Interviewer: The target is the HTH-type transcriptional regulator Rgg C-terminal domain-containing protein.

Its sequence: MNTKTISLLYRAVINKTRHFLKTDMGTHRVIPLYLFNLELLLKNNLLDSAQFFIDDLENLLTRQGYYFEKNYLLFLKGIYLIKTNQVELGKKECSKAMRICKEYNDSDTIEKLSKTFKSDFVI

The starting nanobody, numbered sequentially like the target: EVQLVESGGGLVQPGRSLTLSCAASGFDVRFTYMGWYRQAPGKQRELVAAIIFSTTEYADSVKGRFTISRDNAKNSIYLQMNSLRPEDTALYYCAAQPDPRSPELYWGQGTQVTVSS

Folding the sequences together gives this model.
Amino acid sequence: MNTKTISLLYRAVINKTRHFLKTDMGTHRVIPLYLFNLELLLKNNLLDSAQFFIDDLENLLTRQGYYFEKNYLLFLKGIYLIKTNQVELGKKECSKAMRICKEYNDSDTIEKLSKTFKSDFVI
Amino acid sequence: EVQLVESGGGLVQPGRSLTLSCAASGFDVRFTYMGWYRQAPGKQRELVAAIIFSTTEYADSVKGRFTISRDNAKNSIYLQMNSLRPEDTALYYCAAQPDPRSPELYWGQGTQVTVSS
């Protein structure tokens, strides 16, 4: 995928979800979709679009009750930092996110993220 | 053209506070790794604080005393320096990584902070 295609994907996702963001229920439905798209973009090194999803997610996740999603984003931000030449800061964020997963016994998330980003971050 | 303009340095007494500002142009501070570095005479330049999105990083020597922040509307970052010590005396530089694909940091000219009785 080239940079132009990445921009179109981000805009398409935003256009399709904009009306859901007008309500709390709609926002709950959109957050997992944004995390999925962010994960996919990072896996494929599509960093220009990834930065927009990170910014959007941080704004949406200022709300209470999104403990899992905040931690998932923390890991993905760590991956973004590793891929954008802030390797030590990124490893620190990834490690923090993994410690939180371990504290909650969330072995499924640990396994998934470890396998998906094995080439970027090893725990 | 990427430009970083620091301001706010000066001479202050120990224990006082100072705020540094860095106005950025040529890139969007919302998405950009930015930070404050300092260099004391005869020492290597060192990271003081950095910010990207909601993530911040601080040198151990300044934790609890210094706070980095960002104002997206003014395209600027700040360093609030409280409880200043003579050891904080240095030339303070604003730095940015405006292209996320490159490790290159762009630097401002620096602003002098002197903490002395």
């Amino acid at each position: 995928m080239n940079t132009k295609t990445i921009s179109l994907l981000y805009r398409a996702v935003i256009n399709k979800t904009r009306h859901f963001l007008k309500t709390d229920m709609g926002t709950h439905r959109v957050i997992p979709l944004y995390l999925f798209n962010l994960e996919l973009l990072l896996k494929n090194n599509l960093l220009d679009s990834a930065q927009f999803f990170i910014d959007d997610l941080e704004n949406l996740l200022t709300r209470q009750g999104y403990y899992f999603e905040k931690n998932y984003l923390l890991f993905l931000k760590g991956i973004y930092l590793i891929k954008t030449n802030q390797v030590e800061l990124g490893k620190k964020e990834c490690s923090k996110a993994m410690r939180i997963c371990k504290e909650y016994n969330d072995s499924d998330t640990i396994e998934k993220l470890s396998k998906t980003f094995k080439s970027d971050f090893v725990i | 053209e990427v430009q970083l303009v620091e301001s706010g340095g000066g001479l202050v007494q120990p224990g006082r506070s100072l705020t540094l500002s860095c106005a950025a142009s040529g890139f969007d501070v919302r998405f950009t790794y930015m930070g404050w570095y300092r260099q004391a005479p005869g020492k290597q330049r060192e990271l003081v604080a950095a910010i990207i999105f909601s993530t911040t990083e601080y040198a151990d020597s300044v934790k609890g005393r210094f706070t980095i922040s960002r104002d997206n509307a003014k395209n600027s970052i700040y360093l609030q320096m409280n409880s200043l010590r003579p050891e904080d005396t240095a030339l303070y530089y604003c730095a940015a990584q405006p292209d996320p694909r490159s490790p290159e940091l762009y630097w401002g000219q620096g602003t002098q902070v002197t903490v002395s009785s």

Designer: All structures and binding effects here are computed predictions, not measurements.

Interviewer: How would Arg101Gly/Pro103Gly, in the binder's CDR3, change the interaction with the target?

Designer: It is predicted to strengthen it, making this variant the incumbent. The starting design has no reliable binding mode. Now the Gly101 backbone hydrogen-bonds to target Asn85, which Gly103 also grazes. Added flexibility may let the loop settle, though neither mutation can take sole credit.

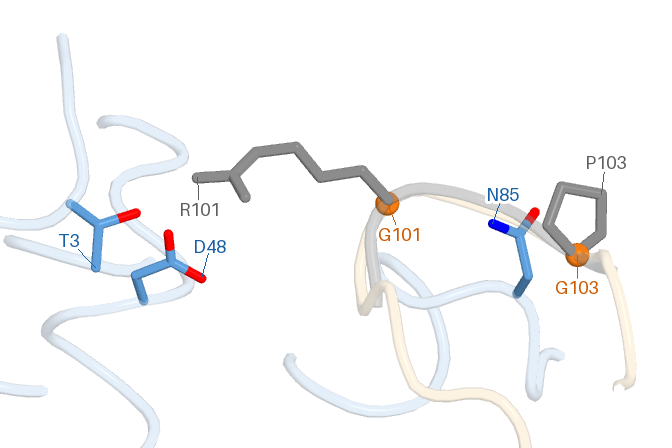
Arg101Gly/Pro103Gly with target Thr3, Asp48 and Asn85, showing old side chains in gray, new ones in orange and target residues in blue. Each close-up shows one of several predicted models, with close polar atoms joined by dashes; the text counts only contacts that most of the models share.

Interviewer: Does Thr55Ser/Gly103Pro compromise recognition of the target?

Designer: Yes, predicted recognition suffers. In CDR2, Thr55 hydrogen-bonds to target Lys77 and Glu93 and rests against Leu89 and Glu93, while Gly103 only brushes target Asn85. The variant has no dependable placement, perhaps because restoring proline stiffens CDR3.

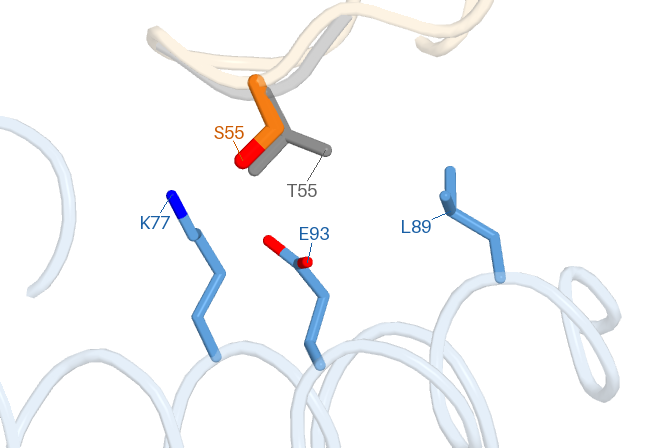
Thr55Ser overlaid on the incumbent's pose, with target Lys77, Leu89 and Glu93.

Interviewer: Is Glu57Leu/Ser102Thr something I'd regret ordering, binding-wise?

Designer: Probably; predicted binding gets far worse, with no clear pose. CDR2's Glu57 lies against target Leu89 and forms a salt bridge with Lys92, which leucine cannot do. Binder Ser102 hardly reaches target Asn85, but its mutation may contribute too.

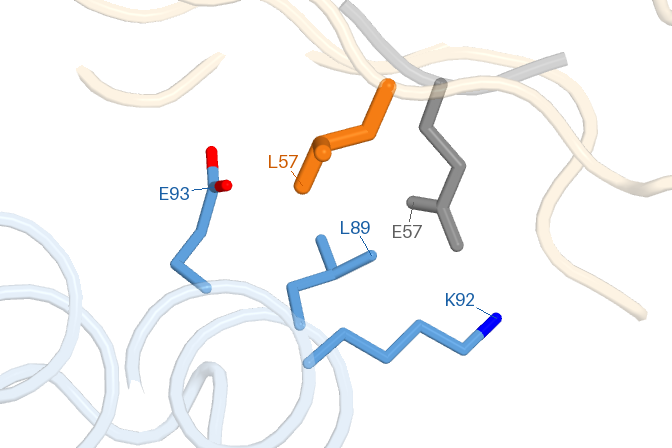
Glu57Leu with target Leu89, Lys92 and Glu93.

Interviewer: Would you expect Glu57Tyr/Pro100Leu to loosen the binder's hold?

Designer: Yes, I'd expect it to loosen greatly. Tyrosine removes the charge facing target Lys92, and leucine replaces a CDR3 proline resting on target Thr84. No convincing complex emerges, and the two effects can't be separated.

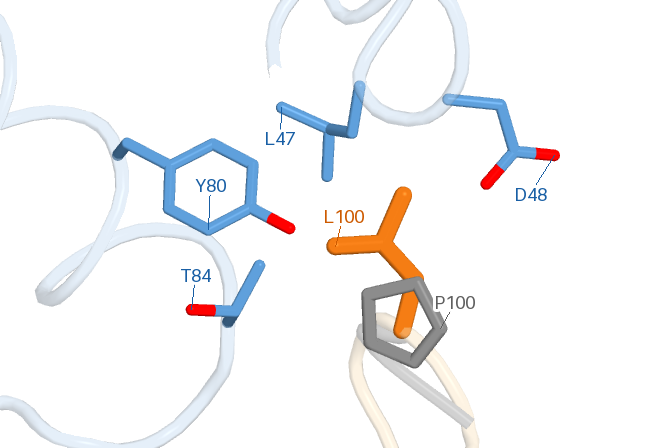
Pro100Leu overlaid on the incumbent's pose, with target Leu47, Asp48, Tyr80 and Thr84.

Interviewer: After Phe31Tyr/Gly103Ser, does the nanobody bind more or less avidly?

Designer: Much less avidly, the prediction says, and its placement becomes uncertain. CDR1's Phe31 sits against target Gln51, Phe52 and Asp55. An added hydroxyl may suit that patch poorly, or serine may restrict the loop beside target Asn85.

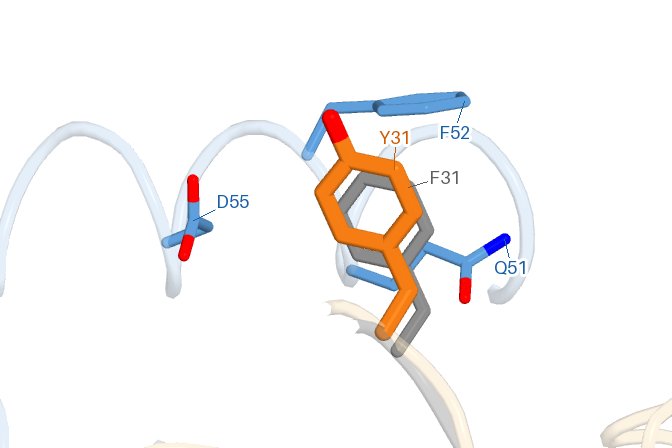
Phe31Tyr with target Gln51, Phe52 and Asp55.

Interviewer: How would Phe31Pro alone change the interaction?

Designer: It would weaken it sharply in the model, leaving no settled pose. Proline removes the aromatic ring covering target Gln51, Phe52 and Asp55 and also constrains the backbone. Either could explain the loss.

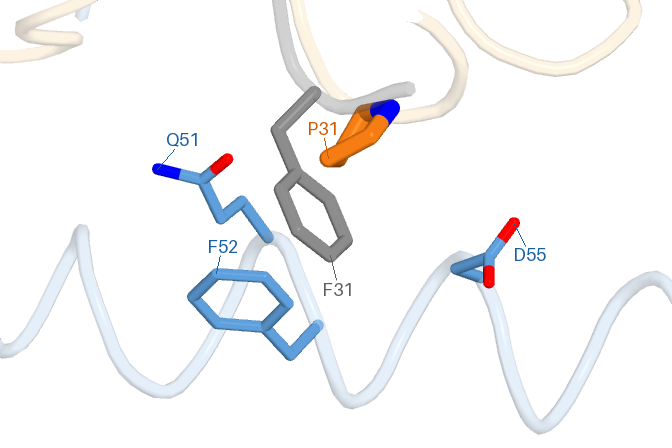
Phe31Pro with target Gln51, Phe52 and Asp55.

Interviewer: Does Phe53Val/Ser54Asn, in CDR2, compromise recognition?

Designer: Yes, severely, with no reliable complex predicted. Phe53 nestles among target Gln51, Ile54, Lys77 and Tyr80. Binder Ser54 hydrogen-bonds to target Glu58 and Lys77, and its backbone also bonds to Glu58. Valine probably underfills the patch, while asparagine may be too long for that polar network.

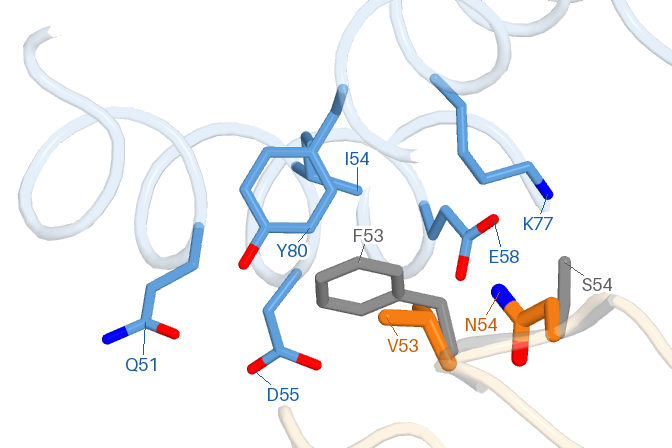
Phe53Val/Ser54Asn overlaid on the incumbent's pose, with target Gln51, Ile54, Glu58, Lys77 and Tyr80.

Interviewer: Would I regret ordering Arg30Asn/Ile52Met?

Designer: Probably; computed binding falls a long way, and the pose is uncertain. CDR1's Arg30 skims target Asp55, and CDR2's Ile52 meets target Leu81. Losing a positive charge near aspartate could hurt, as could trading a branched hydrophobic side chain for a floppier one.

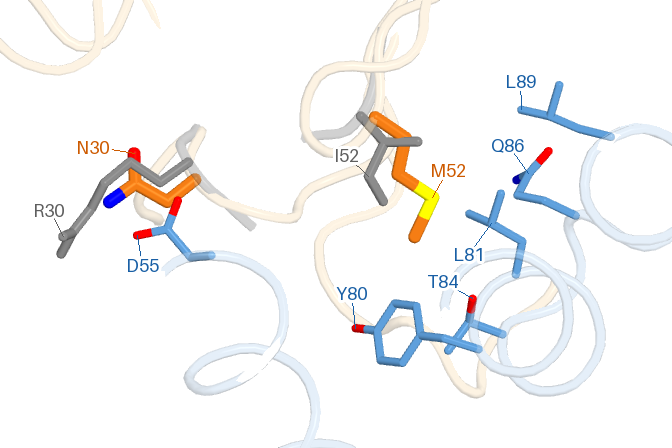
Arg30Asn/Ile52Met overlaid on the incumbent's pose, with target residues including Asp55 and Leu81.

Interviewer: Would you expect Tyr33Gln to loosen the hold?

Designer: Yes, the modelled hold loosens greatly, with no clear docking. This CDR1 tyrosine leans on target Gln86. Glutamine is polar too, but lacks the broad, rigid ring, which I infer is what matters.

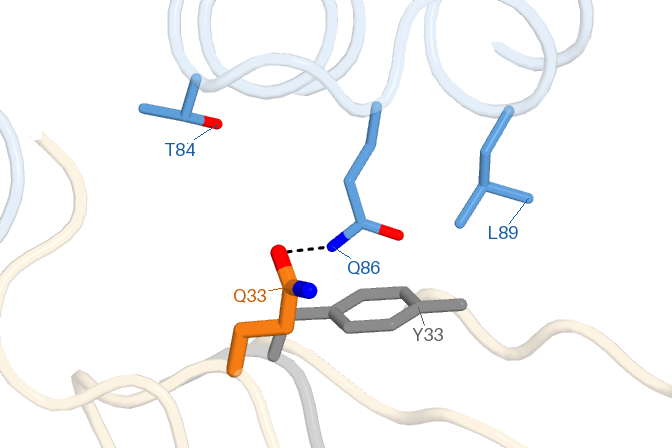
Tyr33Gln with target Thr84, Gln86 and Leu89.

Interviewer: After Ser54Gly/Glu57Asp, is binding more or less avid?

Designer: Far less avid, by prediction, and no trustworthy pose remains. Glycine deletes the hydroxyl that bonds to target Glu58 and Lys77. Aspartate keeps the negative charge but may fall short of target Leu89 and Lys92.

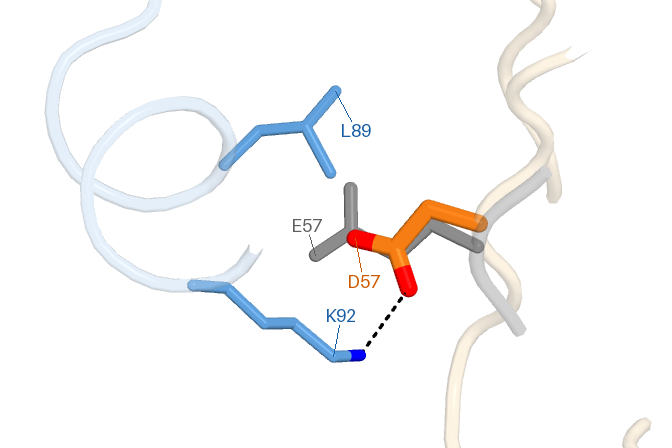
Glu57Asp with target Leu89 and Lys92.

Interviewer: How would Thr55Ser/Pro100Lys change the interaction?

Designer: It is predicted to strengthen it, and this variant becomes the incumbent. Where proline contacts only target Thr84, Lys100 also lies along Tyr80, hydrogen-bonds to Gln51 and bonds through its backbone to Asn85. Binder Ser55 keeps the bond to target Lys77 but gives up Glu93 and Leu89. Lysine's reach plausibly outweighs that loss, though its effect isn't isolated.

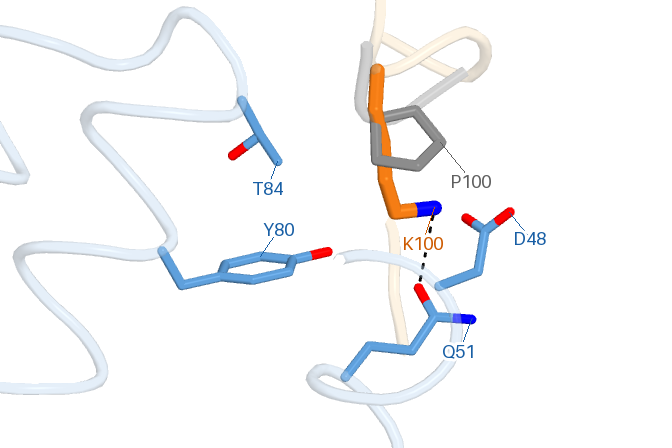
Pro100Lys with target Asp48, Gln51, Tyr80 and Thr84.

Interviewer: Does Phe31Tyr/Gln97Lys compromise recognition?

Designer: Yes, modelled recognition declines, although Tyr31 keeps phenylalanine's partners. In CDR3, Gln97 hydrogen-bonds to target Gln86 and the Thr84 backbone; lysine bonds to the Asn85 backbone instead. Binder Arg30 settles onto target Asp55, but binder Glu57 and Lys100 lose their packing against target Leu89 and Tyr80, respectively. That looks like a poor exchange.

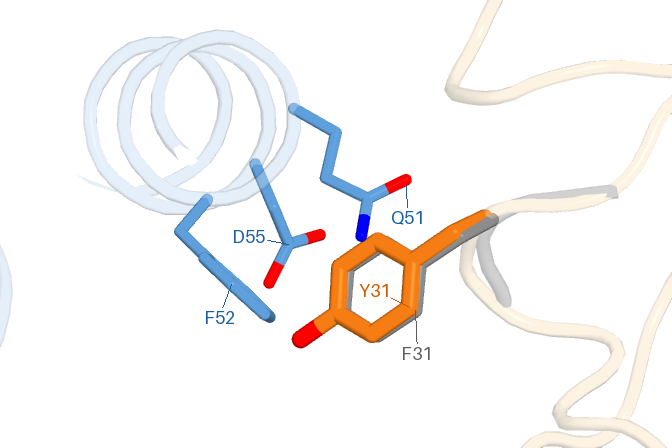
Phe31Tyr with target Gln51, Phe52 and Asp55.

Interviewer: Is Phe53Ile/Lys100Ser an order I'd regret?

Designer: Probably; expected binding is far worse, without a definite pose. Isoleucine stays hydrophobic but lacks the flat ring that meets target Gln51, Ile54, Lys77 and Tyr80. Serine is likely too short to span target Thr84, Tyr80 and Gln51 as lysine does.

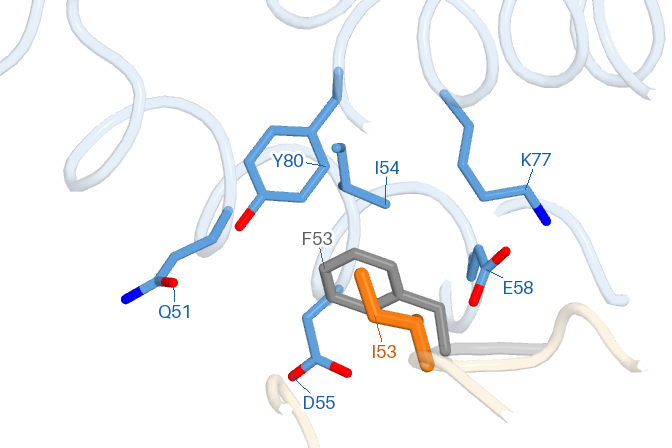
Phe53Ile overlaid on the incumbent's pose, with target residues including Gln51, Ile54, Lys77 and Tyr80.

Interviewer: Would you expect Tyr33Asn/Gly103Tyr to loosen the hold?

Designer: Yes, drastically, and the model cannot place the binder reliably. The ring against target Gln86 disappears again, while a bulky residue replaces the glycine grazing target Asn85. Lost packing and a less pliable loop could both contribute.

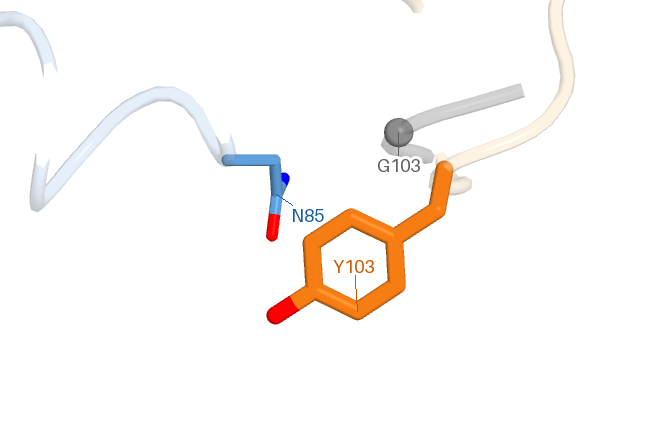
Gly103Tyr overlaid on the incumbent's pose, with target Asn85.

Interviewer: After Lys100Phe/Gly101Val, does it bind more or less avidly?

Designer: Much less avidly, it seems, with no firm pose predicted. Phenylalanine cannot supply lysine's hydrogen bond to target Gln51. Branched valine may also distort the stretch of backbone through which both binder positions bond to target Asn85.

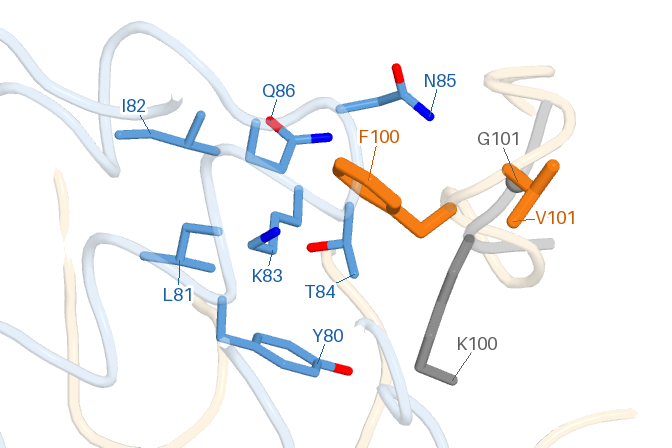
Lys100Phe/Gly101Val overlaid on the incumbent's pose, with target residues including Tyr80, Thr84 and Asn85.

Interviewer: How would Pro98Leu change the interaction?

Designer: It is predicted to strengthen it greatly, giving a new incumbent. Neither residue at this CDR3 position touches the target consistently, so direct contacts don't explain the gain. Nearby, Gln97 adds packing against target Gln86, and Lys100 trades packing against target Tyr80 for a hydrogen bond to it. Replacing proline may let the loop seat its neighbours better.

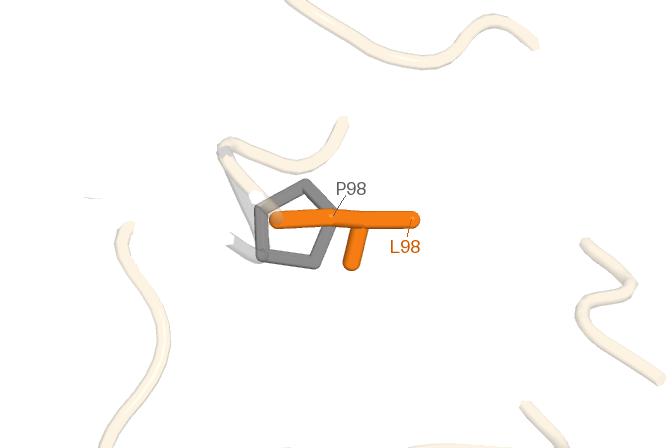
Pro98Leu, with no target residue close enough to be drawn.

Interviewer: Does Phe31Val/Ser55Arg compromise recognition?

Designer: Yes, predicted recognition is far poorer, and the pose is unresolved. Valine offers less surface to target Gln51, Phe52 and Asp55. Arginine replaces a small hydrogen-bond partner of target Lys77 with a large positive group that may repel it.

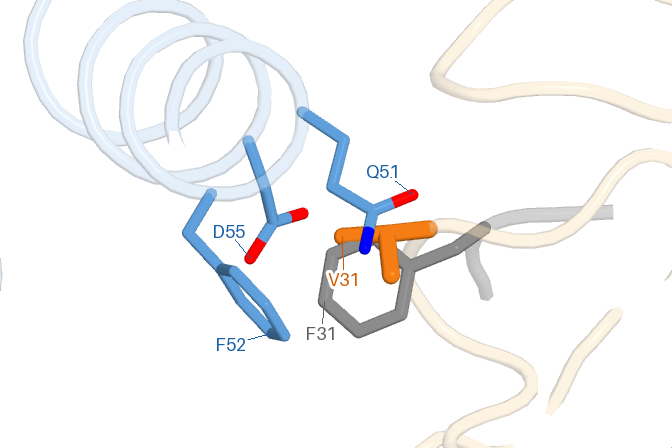
Phe31Val with target Gln51, Phe52 and Asp55.

Interviewer: Which design comes out best overall?

Designer: The one carrying Thr55Ser/Pro98Leu/Pro100Lys/Arg101Gly/Pro103Gly. It has a confidently modelled interface and is predicted to bind far better than the start.

Its sequence: EVQLVESGGGLVQPGRSLTLSCAASGFDVRFTYMGWYRQAPGKQRELVAAIIFSSTEYADSVKGRFTISRDNAKNSIYLQMNSLRPEDTALYYCAAQLDKGSGELYWGQGTQVTVSS

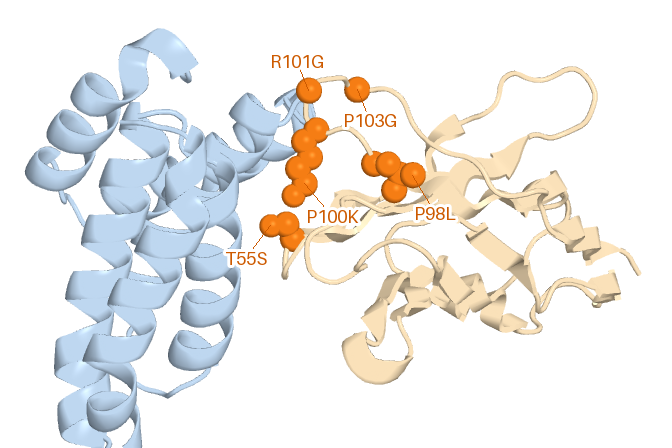
The final complex, with the target pale blue, the binder pale orange and side chains that differ from the start as orange spheres.

Interviewer: What does this target want from a binder?

Designer: The predictions favor aromatic rings at three binder positions: Phe31 against target Gln51, Phe52 and Asp55; Phe53 against target Gln51, Ile54, Lys77 and Tyr80; and Tyr33 against target Gln86. On the target's helices, Glu58 and Lys77 suit the small hydroxyl side chains of binder Ser54 and Ser55. Binder Arg30, Ile52 and Glu57 add packing against target Asp55, Leu81 and Leu89, respectively.

In CDR3, they favor polar Gln97 and long Lys100, which hydrogen-bond in and around the target's Asn85–Gln86 loop. Gly101 contributes a backbone bond, while Leu98 and Gly103 probably act through loop shape.

They argue against removing the rings, restoring CDR3's prolines, enlarging its glycines at 101 and 103, replacing Glu57 or putting a positive charge beside target Lys77. Most of those warnings come from paired mutations, so the clearest individual evidence is for binder Phe31, Tyr33 and Leu98.